The binder covers a surface of a bacterial DUF4240 domain-containing protein where helices and loops meet. Acidic side chains are scattered across this surface, with tyrosines, a tryptophan and several aliphatic residues among them, so it offers both charged partners and nonpolar surfaces to pack against. The binder is a helical miniprotein of 90 residues.

Target sequence: MATSLHINLNALDESFIEELRQRYGAAEVEILLTETPQDGLTEDGFWQLIECLDWENEGDDDAVIEPLVQALANLPNANIHQFEDILAEKLWLLDTGEHAEASIRDQEKDYVSVDGFLYDRCCVVANGKELYEEVLHDPSKFPTGLSFERLLSVASLAYERKTGKAFVHIPRKSYETYSNEAGWEDAD

Starting binder sequence: MTLDEVRQLLIRIFREEQLPVIRERAGELRSGQQIQAFVRRFHDAMAEKYAGDPAIRNFFRMRNWRARSKLALDLAAIAIEELRRYRESQ

Predicted complex (target, then binder):
């Protein structure tokens, strides 16, 4: 027979743990979390964070991202990781041959810079949900001549400001150019 | 040159020119994001440096994305392994 204990994590202190040791000794325990994290970042929350970008400071990328970095640093560590996962997925969805062709349509070349296309996709995200969804569903709307590399830095900057530790995170989707294979199958 | 031959050439260049740099900068290459940025820089540098070579220029055309995707994965794996070996030797 197994004994089941239900506690709030806020009540889990050294006194409680010592009582468990005295009562149960060398028993093995299984810890089950009965709820998802209460402060999980939603897609709407992601876009609200993107709205923190301070475009009145356009031309000074550090100043542009500062309100977003600070907003992330005020959130739980889990939300910072979730922001990076959502960002990576949004960038992955734009990683297609059609979007790449559109992104360089004003240039006289038949290849795309892997850095350049990534940063162009970052600018689409940085300009907000409405533009992002328009571009996602109609690649011909992809803006040219605009990039915003600094968006890739915001989660790591926030995490390091908050914790003093390096941000180590592997996103669920890669945002690297060519990583969304289905989006490139028709590029020839 | 075939696409695979170009890929193998670029891997050879990466091993010869970039592995010493990777070891020197191991303290700066601590995350997957930092390693990927290093690989992207090499990728684009090769496209620019060898733009005058028809086989290499062709390799970088968008229609050859599978070969470029495979190269990017190969280079990242090489960088990760070199960093692992270097750190174990320290």
């Amino acid at each position: 027979m197994a004994t089941s204990l239900h506690i709030n994590l806020n009540a889990l202190d050294e006194s409680f743990i010592e009582e468990l040791r005295q009562r149960y000794g060398a028993a093995e325990v299984e810890i089950l979390l009965t709820e998802t994290p209460q402060d999980g970042l939603t897609e709407d929350g992601f876009w609200q964070l993107i709205e923190c970008l301070d475009w009145e400071n356009e031309g000074d990328d550090d100043a542009v991202i500062e309100p977003l970095v600070q907003a992330l640093a005020n959130l739980p560590n889990a939300n910072i990781h979730q922001f990076e996962d959502i960002l990576a997925e949004k960038l992955w969805l734009l990683d297609t041959g059609e979007h790449a062709e559109a992104s360089i349509r004003d240039q006289e070349k038949d290849y795309v810079s892997v850095d350049g296309f990534l940063y162009d996709r970052c600018c689409v995200v940085a300009n907000g949900k409405e533009l992002y969804e328009e571009v996602l569903h109609d690649p011909s709307k992809f803006p040219t001549g605009l990039s915003f590399e600094r968006l890739l830095s915001v989660a790591s900057l926030a995490y390091e400001r908050k914790t003093g530790k390096a941000f180590v995170h592997i996103p669920r989707k890669s945002y690297e150019t060519y990583s969304n294979e289905a989006g490139w199958e028709d590029a020839d | 040159m075939t696409l695979d031959e170009v890929r193998q050439l670029l891997i050879r260049i990466f091993r010869e020119e970039q592995l010493p740099v990777i070891r020197e900068r191991a303290g700066e290459l601590r995350s997957g994001q930092q390693i990927q940025a290093f690989v992207r820089r090499f990728h684009d540098a090769m496209a620019e440096k060898y733009a005058g070579d028809p086989a290499i220029r062709n390799f970088f055309r968008m229609r050859n994305w599978r070969a470029r995707s495979k190269l990017a994965l190969d280079l990242a794996a090489i960088a990760i392994e070199e960093l692992r070996r270097y750190r174990e030797s320290q």

In the starting design, the binder's second helix lies across target residues Ser113, Val114 and Asp115 and reaches Tyr175 and Glu176. A binder loop carrying Arg61, Met62 and Arg63 meets the target around Asp110, Trp184 and Asp188, and the fourth helix sets Trp65 and Arg68 against the target's Tyr178. All structures and outcomes described here are computed, from predicted complexes judged at their interface, and none is measured. Each round alters the working design, the best variant so far, and is compared with it.

In the first round, Gln36 in the binder's second helix changes to Leu, and the variant ranks worse. Glutamine rests against the target's Glu176, whereas the leucine variant cannot be placed on the target with confidence. A polar amide is plausibly a better neighbor for a carboxylate than a branched hydrocarbon is. The starting sequence remains the working design.

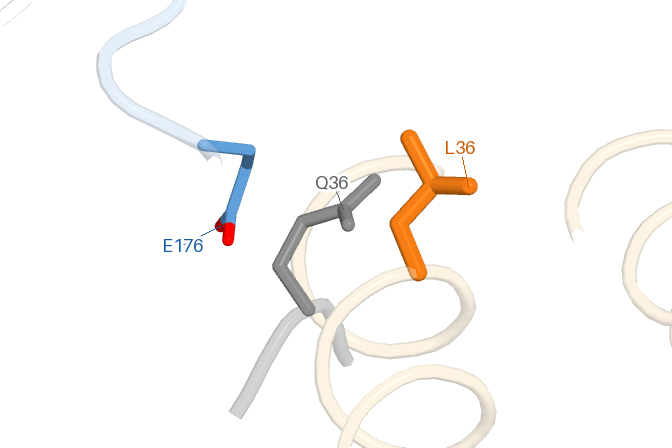
Gln36 to Leu beside target Glu176, with the old side chain in gray, the new one in orange and the target in blue. Each close-up shows one of several predicted models, with close polar atoms joined by dashes; the discussion ignores those that don't recur across predictions.

Changing Arg61 to Ser and Met62 to Arg, both in the binder's loop, decreases predicted affinity. Arg61 ordinarily forms a salt bridge with the target's Asp110, while Met62 nestles among the target's Ala100, Glu101, Val112 and Trp184. The variant has no reliable binding geometry. Losing the ion pair or putting charge into a partly nonpolar site could each be responsible, and neither change is kept.

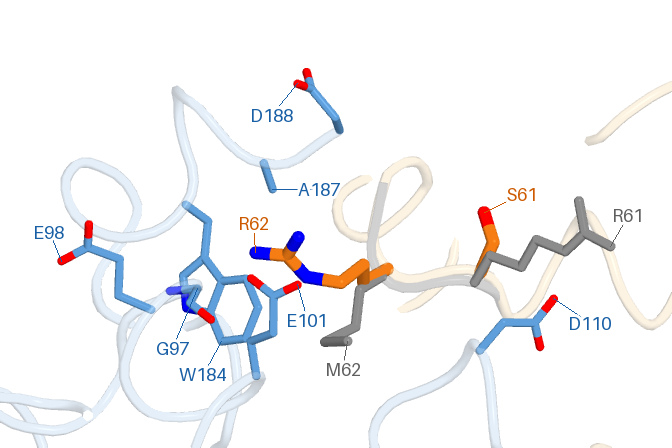
Arg61 to Ser and Met62 to Arg, with target residues including Glu101, Asp110 and Trp184.

The next round combines Arg41 to Lys with Asp44 to Ser in the second helix, and it scores below the working design. Arg41 only grazes the target's Asp115, but Asp44 hydrogen bonds to the target's Ser113 and to the backbone of Val114 and Asp115. A carboxylate can accept several hydrogen bonds at once, which a short serine would struggle to match. That loss is the likelier cause, although the changes are not separated and the variant's placement is uncertain.

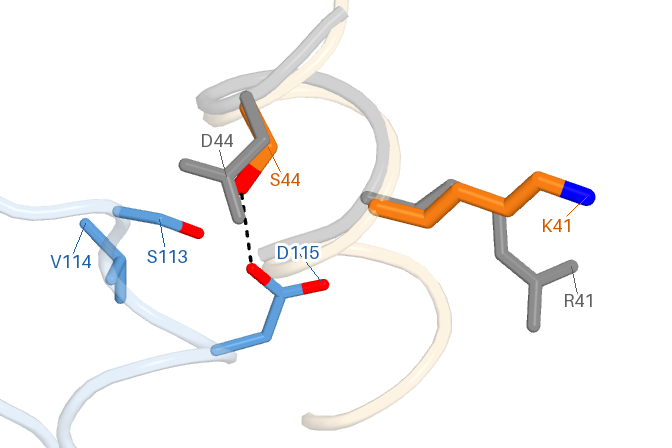
Arg41 to Lys and Asp44 to Ser near target Ser113, Val114 and Asp115.

With Met62 to Leu alone, computed binding goes down. The prediction no longer settles on a clear arrangement, so there are no leucine contacts to compare. Both residues are hydrophobic, which suggests that shape matters here: the flexible, unbranched methionine may fit between the target's Val112 and Trp184 in a way that a forked side chain cannot.

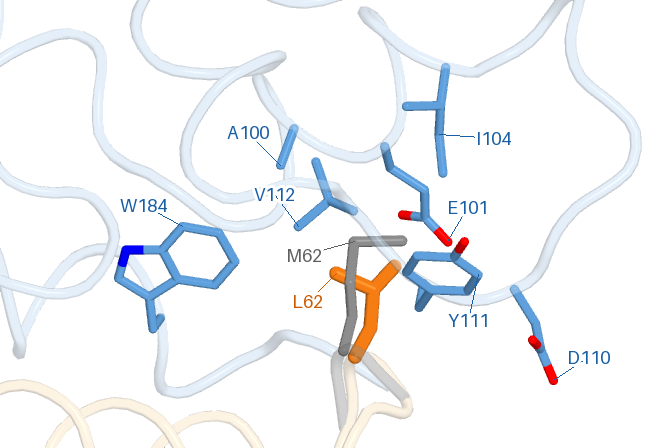
Met62 to Leu among target residues including Ala100, Val112 and Trp184.

Arg61 to Tyr ranks about the same as the working design. The salt bridge from this loop position to the target's Asp110 gives way to a hydrogen bond, and packing against that aspartate continues, while the binder's Arg63 loses its contact with the target's Asp188. A neutral hydrogen bond donor can apparently stand in for the positive charge. With no advantage to the change, Arg61 stays.

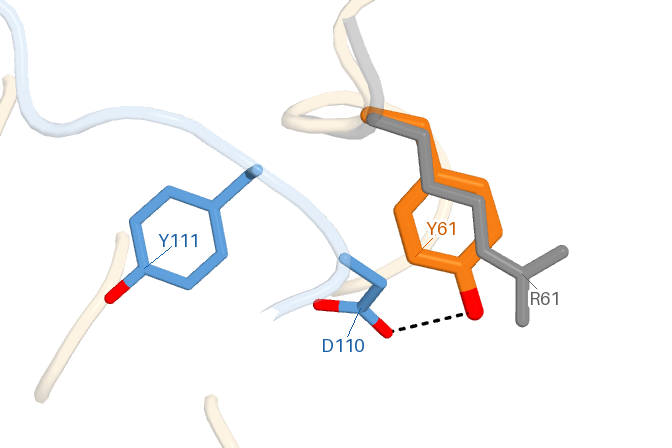
Arg61 to Tyr beside target Asp110 and Tyr111.

When His43 changes to Tyr and Arg63 to Val, predicted affinity decreases. In the working design, His43 on the second helix leans on the target's Val114, and Arg63 in the loop lies against the target's Asp188. No trustworthy complex emerges for the variant. Tyrosine may be too bulky, or valine a poor partner for an acid, but this pairing cannot distinguish the two.

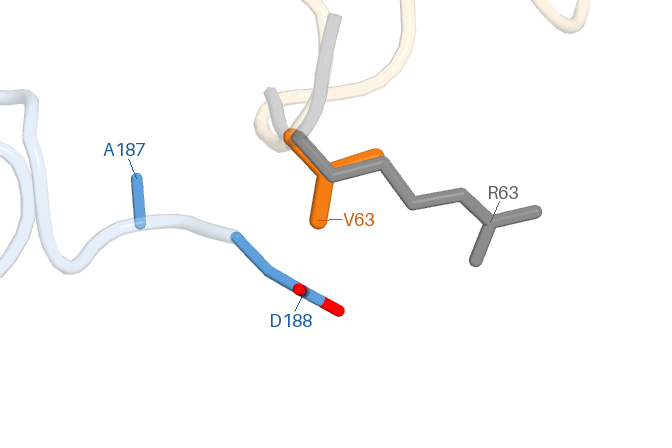
Arg63 to Val near target Ala187 and Asp188, with the variant laid onto the earlier design's pose.

His43 to Met, made on its own, also ranks worse. The histidine ring that meets the target's Val114 is gone, and the binder's position becomes uncertain. Methionine would seem a natural partner for valine, so hydrophobicity alone is probably not what this site needs. The compact shape or polarity of histidine may matter, a reading that also fits the tyrosine variant.

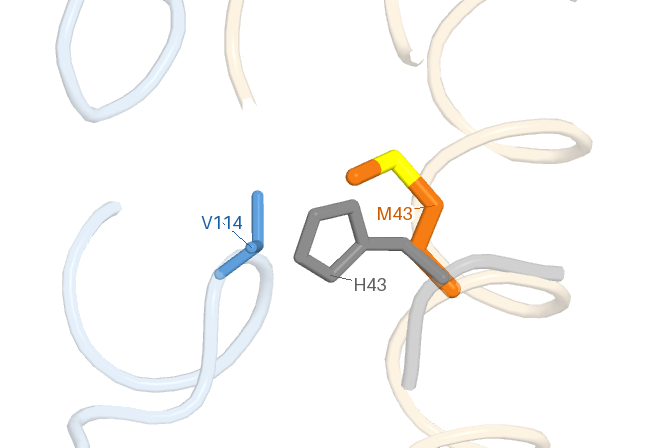
His43 to Met next to target Val114.

Phe60 to Tyr in the third helix comes together with Ser69 to Arg in the fourth, and computed binding goes up sharply. Position 60 remains at the margin, brushing the target's Tyr111 and now Tyr178 as well. Ser69 hardly reaches the target, whereas Arg69 packs against its Tyr178 and Glu181, hydrogen bonds to the Tyr178 backbone and forms a salt bridge with Glu181. Elsewhere, the binder's Arg63 loses its contact with target Asp188, and Arg68 its hydrogen bond to target Tyr178. The new contacts point to Arg69 as the main contributor, though this round does not isolate it. Both changes enter the working design.

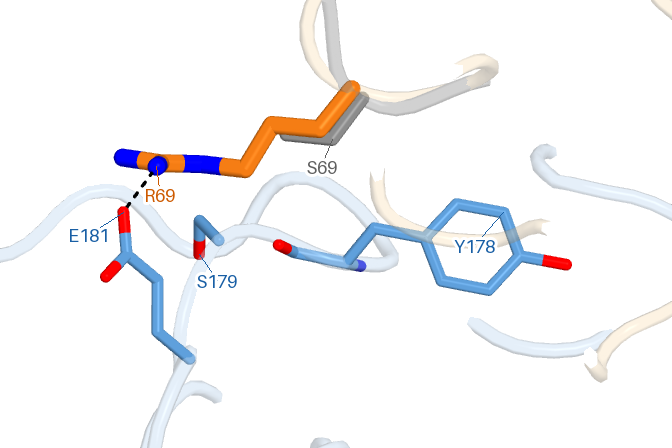
Ser69 to Arg with target Tyr178, Ser179 and Glu181.

Arg69 to Val scores far below this new working design. Valine has neither the reach nor the charge to reproduce arginine's contacts with the target's Tyr178 and Glu181, and the variant has no dependable docked position. Since Tyr60 is still present, the result supports an important role for the arginine itself.

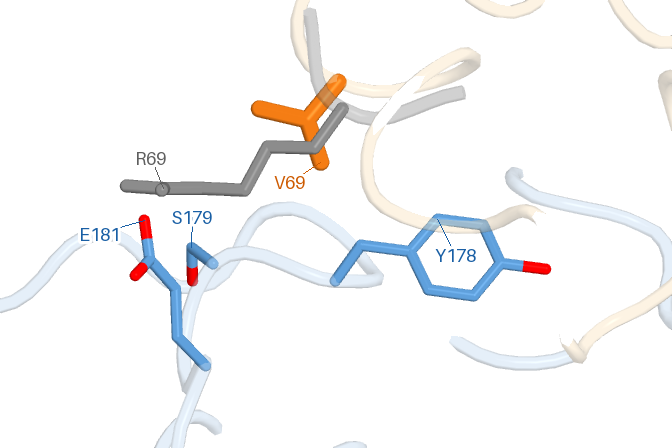
Arg69 to Val with target Tyr178, Ser179 and Glu181.

Pairing Arg57 to Lys with Arg69 to Val likewise ranks far worse. Arg57, in the third helix, has no consistent contact with the target, and the variant's binding mode is again unresolved. The loss of Arg69 is enough to account for the result, so little can be learned about the lysine except that it provides no rescue. Both arginines stay.

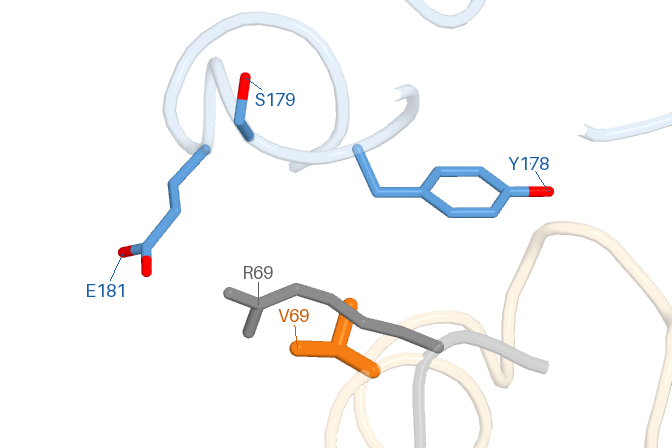
Arg69 to Val in the paired variant, facing target Tyr178, Ser179 and Glu181.

On changing Arg68 to Lys in the fourth helix, predicted affinity decreases steeply. Arginine lies against the target's Tyr178, and lysine keeps that contact and adds a hydrogen bond to it. The binder's Trp65 does lose its packing against the target's Glu185, but the contacts do not readily explain so large a penalty for so conservative a change.

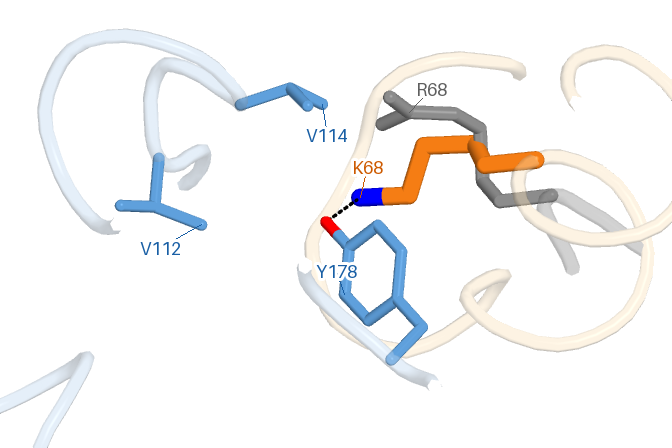
Arg68 to Lys near target Val112, Val114 and Tyr178.

Arg68 to Gly scores above the working design. Glycine gives up nearly all contact with the target's Tyr178, while the binder's His43 picks up packing against the target's Val114. Glycine usually destabilizes a helix, so the gain suggests that a long cationic side chain is a burden here, perhaps because it crowds or repels the neighboring Arg69. That would also fit the poor showing of lysine. Gly68 is carried forward.

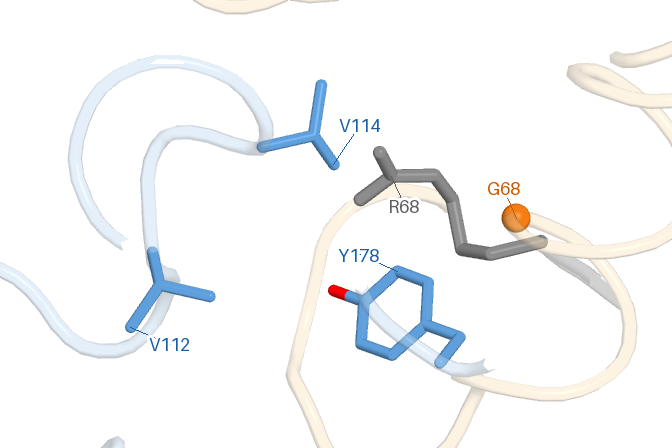
Arg68 to Gly near target Val112, Val114 and Tyr178.

Met62 to Arg is now tried alone, and computed binding goes down by a wide margin. In the working design, methionine packs among the target's Ala100, Glu101, Tyr111 and Trp184. Arginine forms a salt bridge with Glu101 and lies against Val112, Trp184 and Ala187, and the binder's Tyr60 gains a backbone hydrogen bond to target Val112. These additions apparently fail to repay the loss of methionine's fit and the cost of drawing a charge partly out of water. As with leucine, the methionine is preferred.

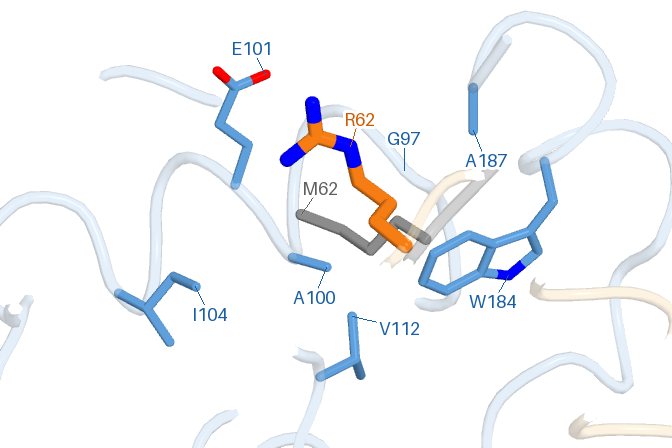
Met62 to Arg among target residues including Glu101, Val112, Trp184 and Ala187.

A variant with Asp44 to Glu and Arg63 to Lys ranks worse. Glu44 retains a hydrogen bond to the target's Ser113 but loses those to the backbone of Val114 and Asp115, while staying close to the like charge of Asp115. The binder's Arg40 also loses its salt bridge to that aspartate, and Lys63 only skims the target's Asp188, against which arginine packs. One extra methylene at position 44 probably pushes the carboxylate out of register, although the loop change may share the blame.

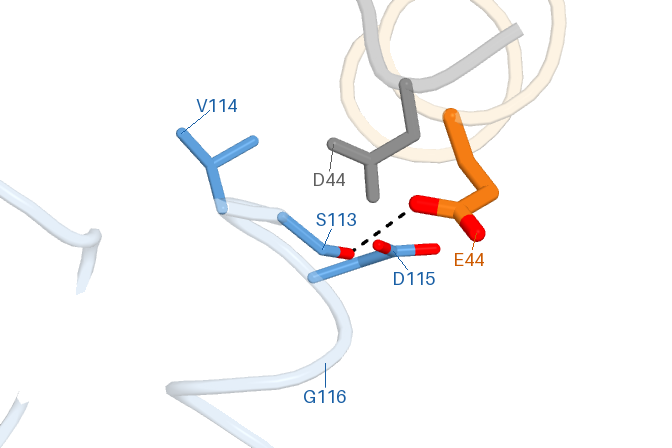
Asp44 to Glu beside target Ser113, Val114, Asp115 and Gly116.

With Gln33 to Thr in the second helix and Trp65 to Arg in the fourth, predicted affinity decreases greatly. Gln33 hydrogen bonds to the target's Glu84, Tyr175 and Leu152 backbone, whereas the shorter threonine scarcely reaches Tyr175. Trp65 spreads across the target's Tyr178, Glu181, Trp184 and Glu185. Arginine keeps the contacts with the two aromatic residues and forms a salt bridge with target Asp188, but no longer covers the glutamates. The binder's His43 also loses its packing on target Val114. Either the lost reach or the lost ring surface could explain the fall, and neither change is kept.

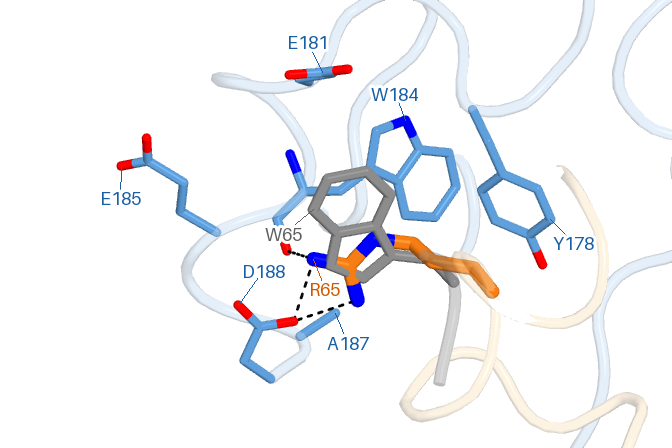
Trp65 to Arg with target residues including Tyr178, Glu181, Trp184 and Asp188.

Computed binding goes up when Gly68 changes to Gln. Where glycine makes little contact, glutamine packs against the target's Tyr178 and hydrogen bonds to it. The binder's Arg57 also gains a salt bridge to target Asp110, and Arg69 gains packing against target Ser179. Lysine makes the same kinds of contact with Tyr178 yet fares badly, so the advantage may lie in making them without a positive charge. Glutamine also suits a helix better than glycine does, and it joins the working design.

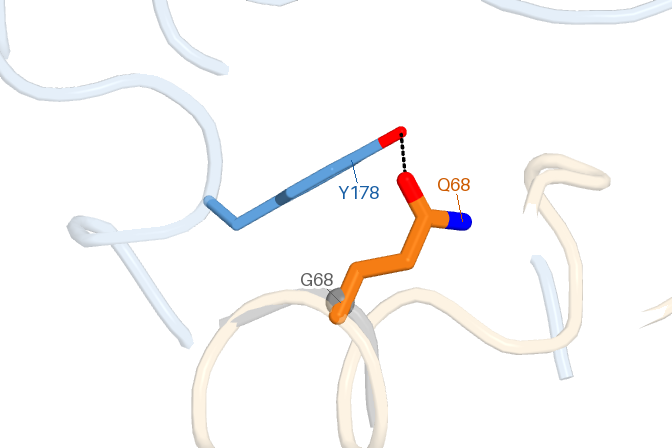
Gly68 to Gln beside target Tyr178.

Gly32 to Leu, together with Tyr60 back to Phe, ranks better. Gly32 in the second helix has no lasting contact with the target, while leucine packs against its Ile170. Position 60 only brushes the target's Tyr111 with either ring. The binder's Gln33 gains a hydrogen bond to the backbone of target His169. At target Asp110, the binder loses the Arg57 salt bridge but gains packing from Arg61 and a backbone hydrogen bond from Met62. A new hydrophobic contact and a steadier helix make Leu32 a plausible source of the gain, though the two changes are not tested apart. Both are kept.

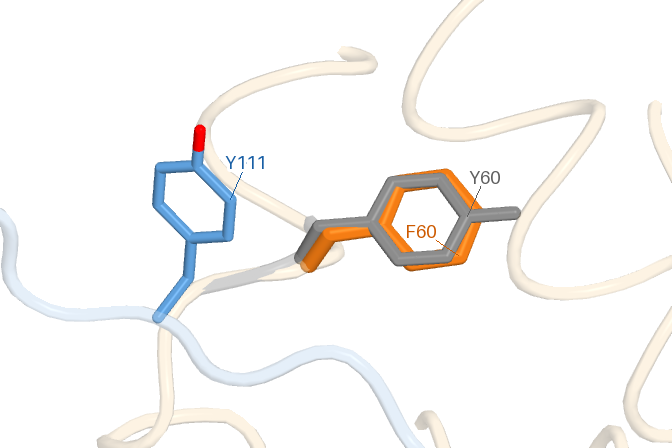
Tyr60 to Phe beside target Tyr111.

This variant is the best of the series and ranks far better than the start, from which it differs by Gly32 to Leu, Arg68 to Gln and Ser69 to Arg.

Final binder sequence: MTLDEVRQLLIRIFREEQLPVIRERAGELRSLQQIQAFVRRFHDAMAEKYAGDPAIRNFFRMRNWRAQRKLALDLAAIAIEELRRYRESQ

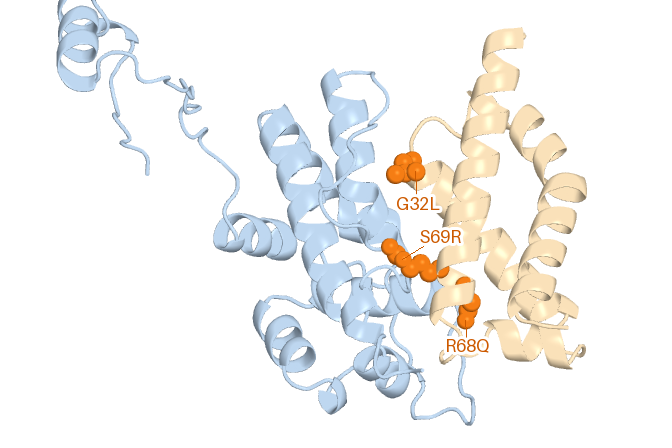
The whole final complex, with the target in pale blue, the binder in pale orange and the side chains that differ from the start as orange spheres.

The predictions favor a binder that holds this target with two helices and a loop. On the fourth helix, they favor arginine at 69, long enough to lie along the target's Tyr178 and pair with Glu181, and a neutral polar residue such as glutamine at 68. The best design also keeps the broad ring of Trp65 against the target's Tyr178 and Trp184, with Arg66 pairing with the target's Asp188. In the loop, position 62 does best with flexible, nonpolar methionine, while position 61 accepts either arginine or tyrosine as a partner for the target's Asp110.

On the second helix, the favored arrangement has a short carboxylate at 44 to meet the target's backbone, Arg40 bridging the target's Asp115 and Glu176, histidine at 43, glutamines at 33 and 36, and a hydrophobic residue at 32 facing the target's Ile170. The support for positions 32, 33, 44 and 65 comes from paired changes, and that for 40 and 66 from contacts alone. The changes to avoid, by these predictions, are leucine at 36, methionine at 43, leucine or arginine at 62, a positive charge at 68 and valine at 69. Although the surface is acidic, a new salt bridge does not by itself raise predicted affinity, and positive charge appears most useful where it adds to the packing already in place.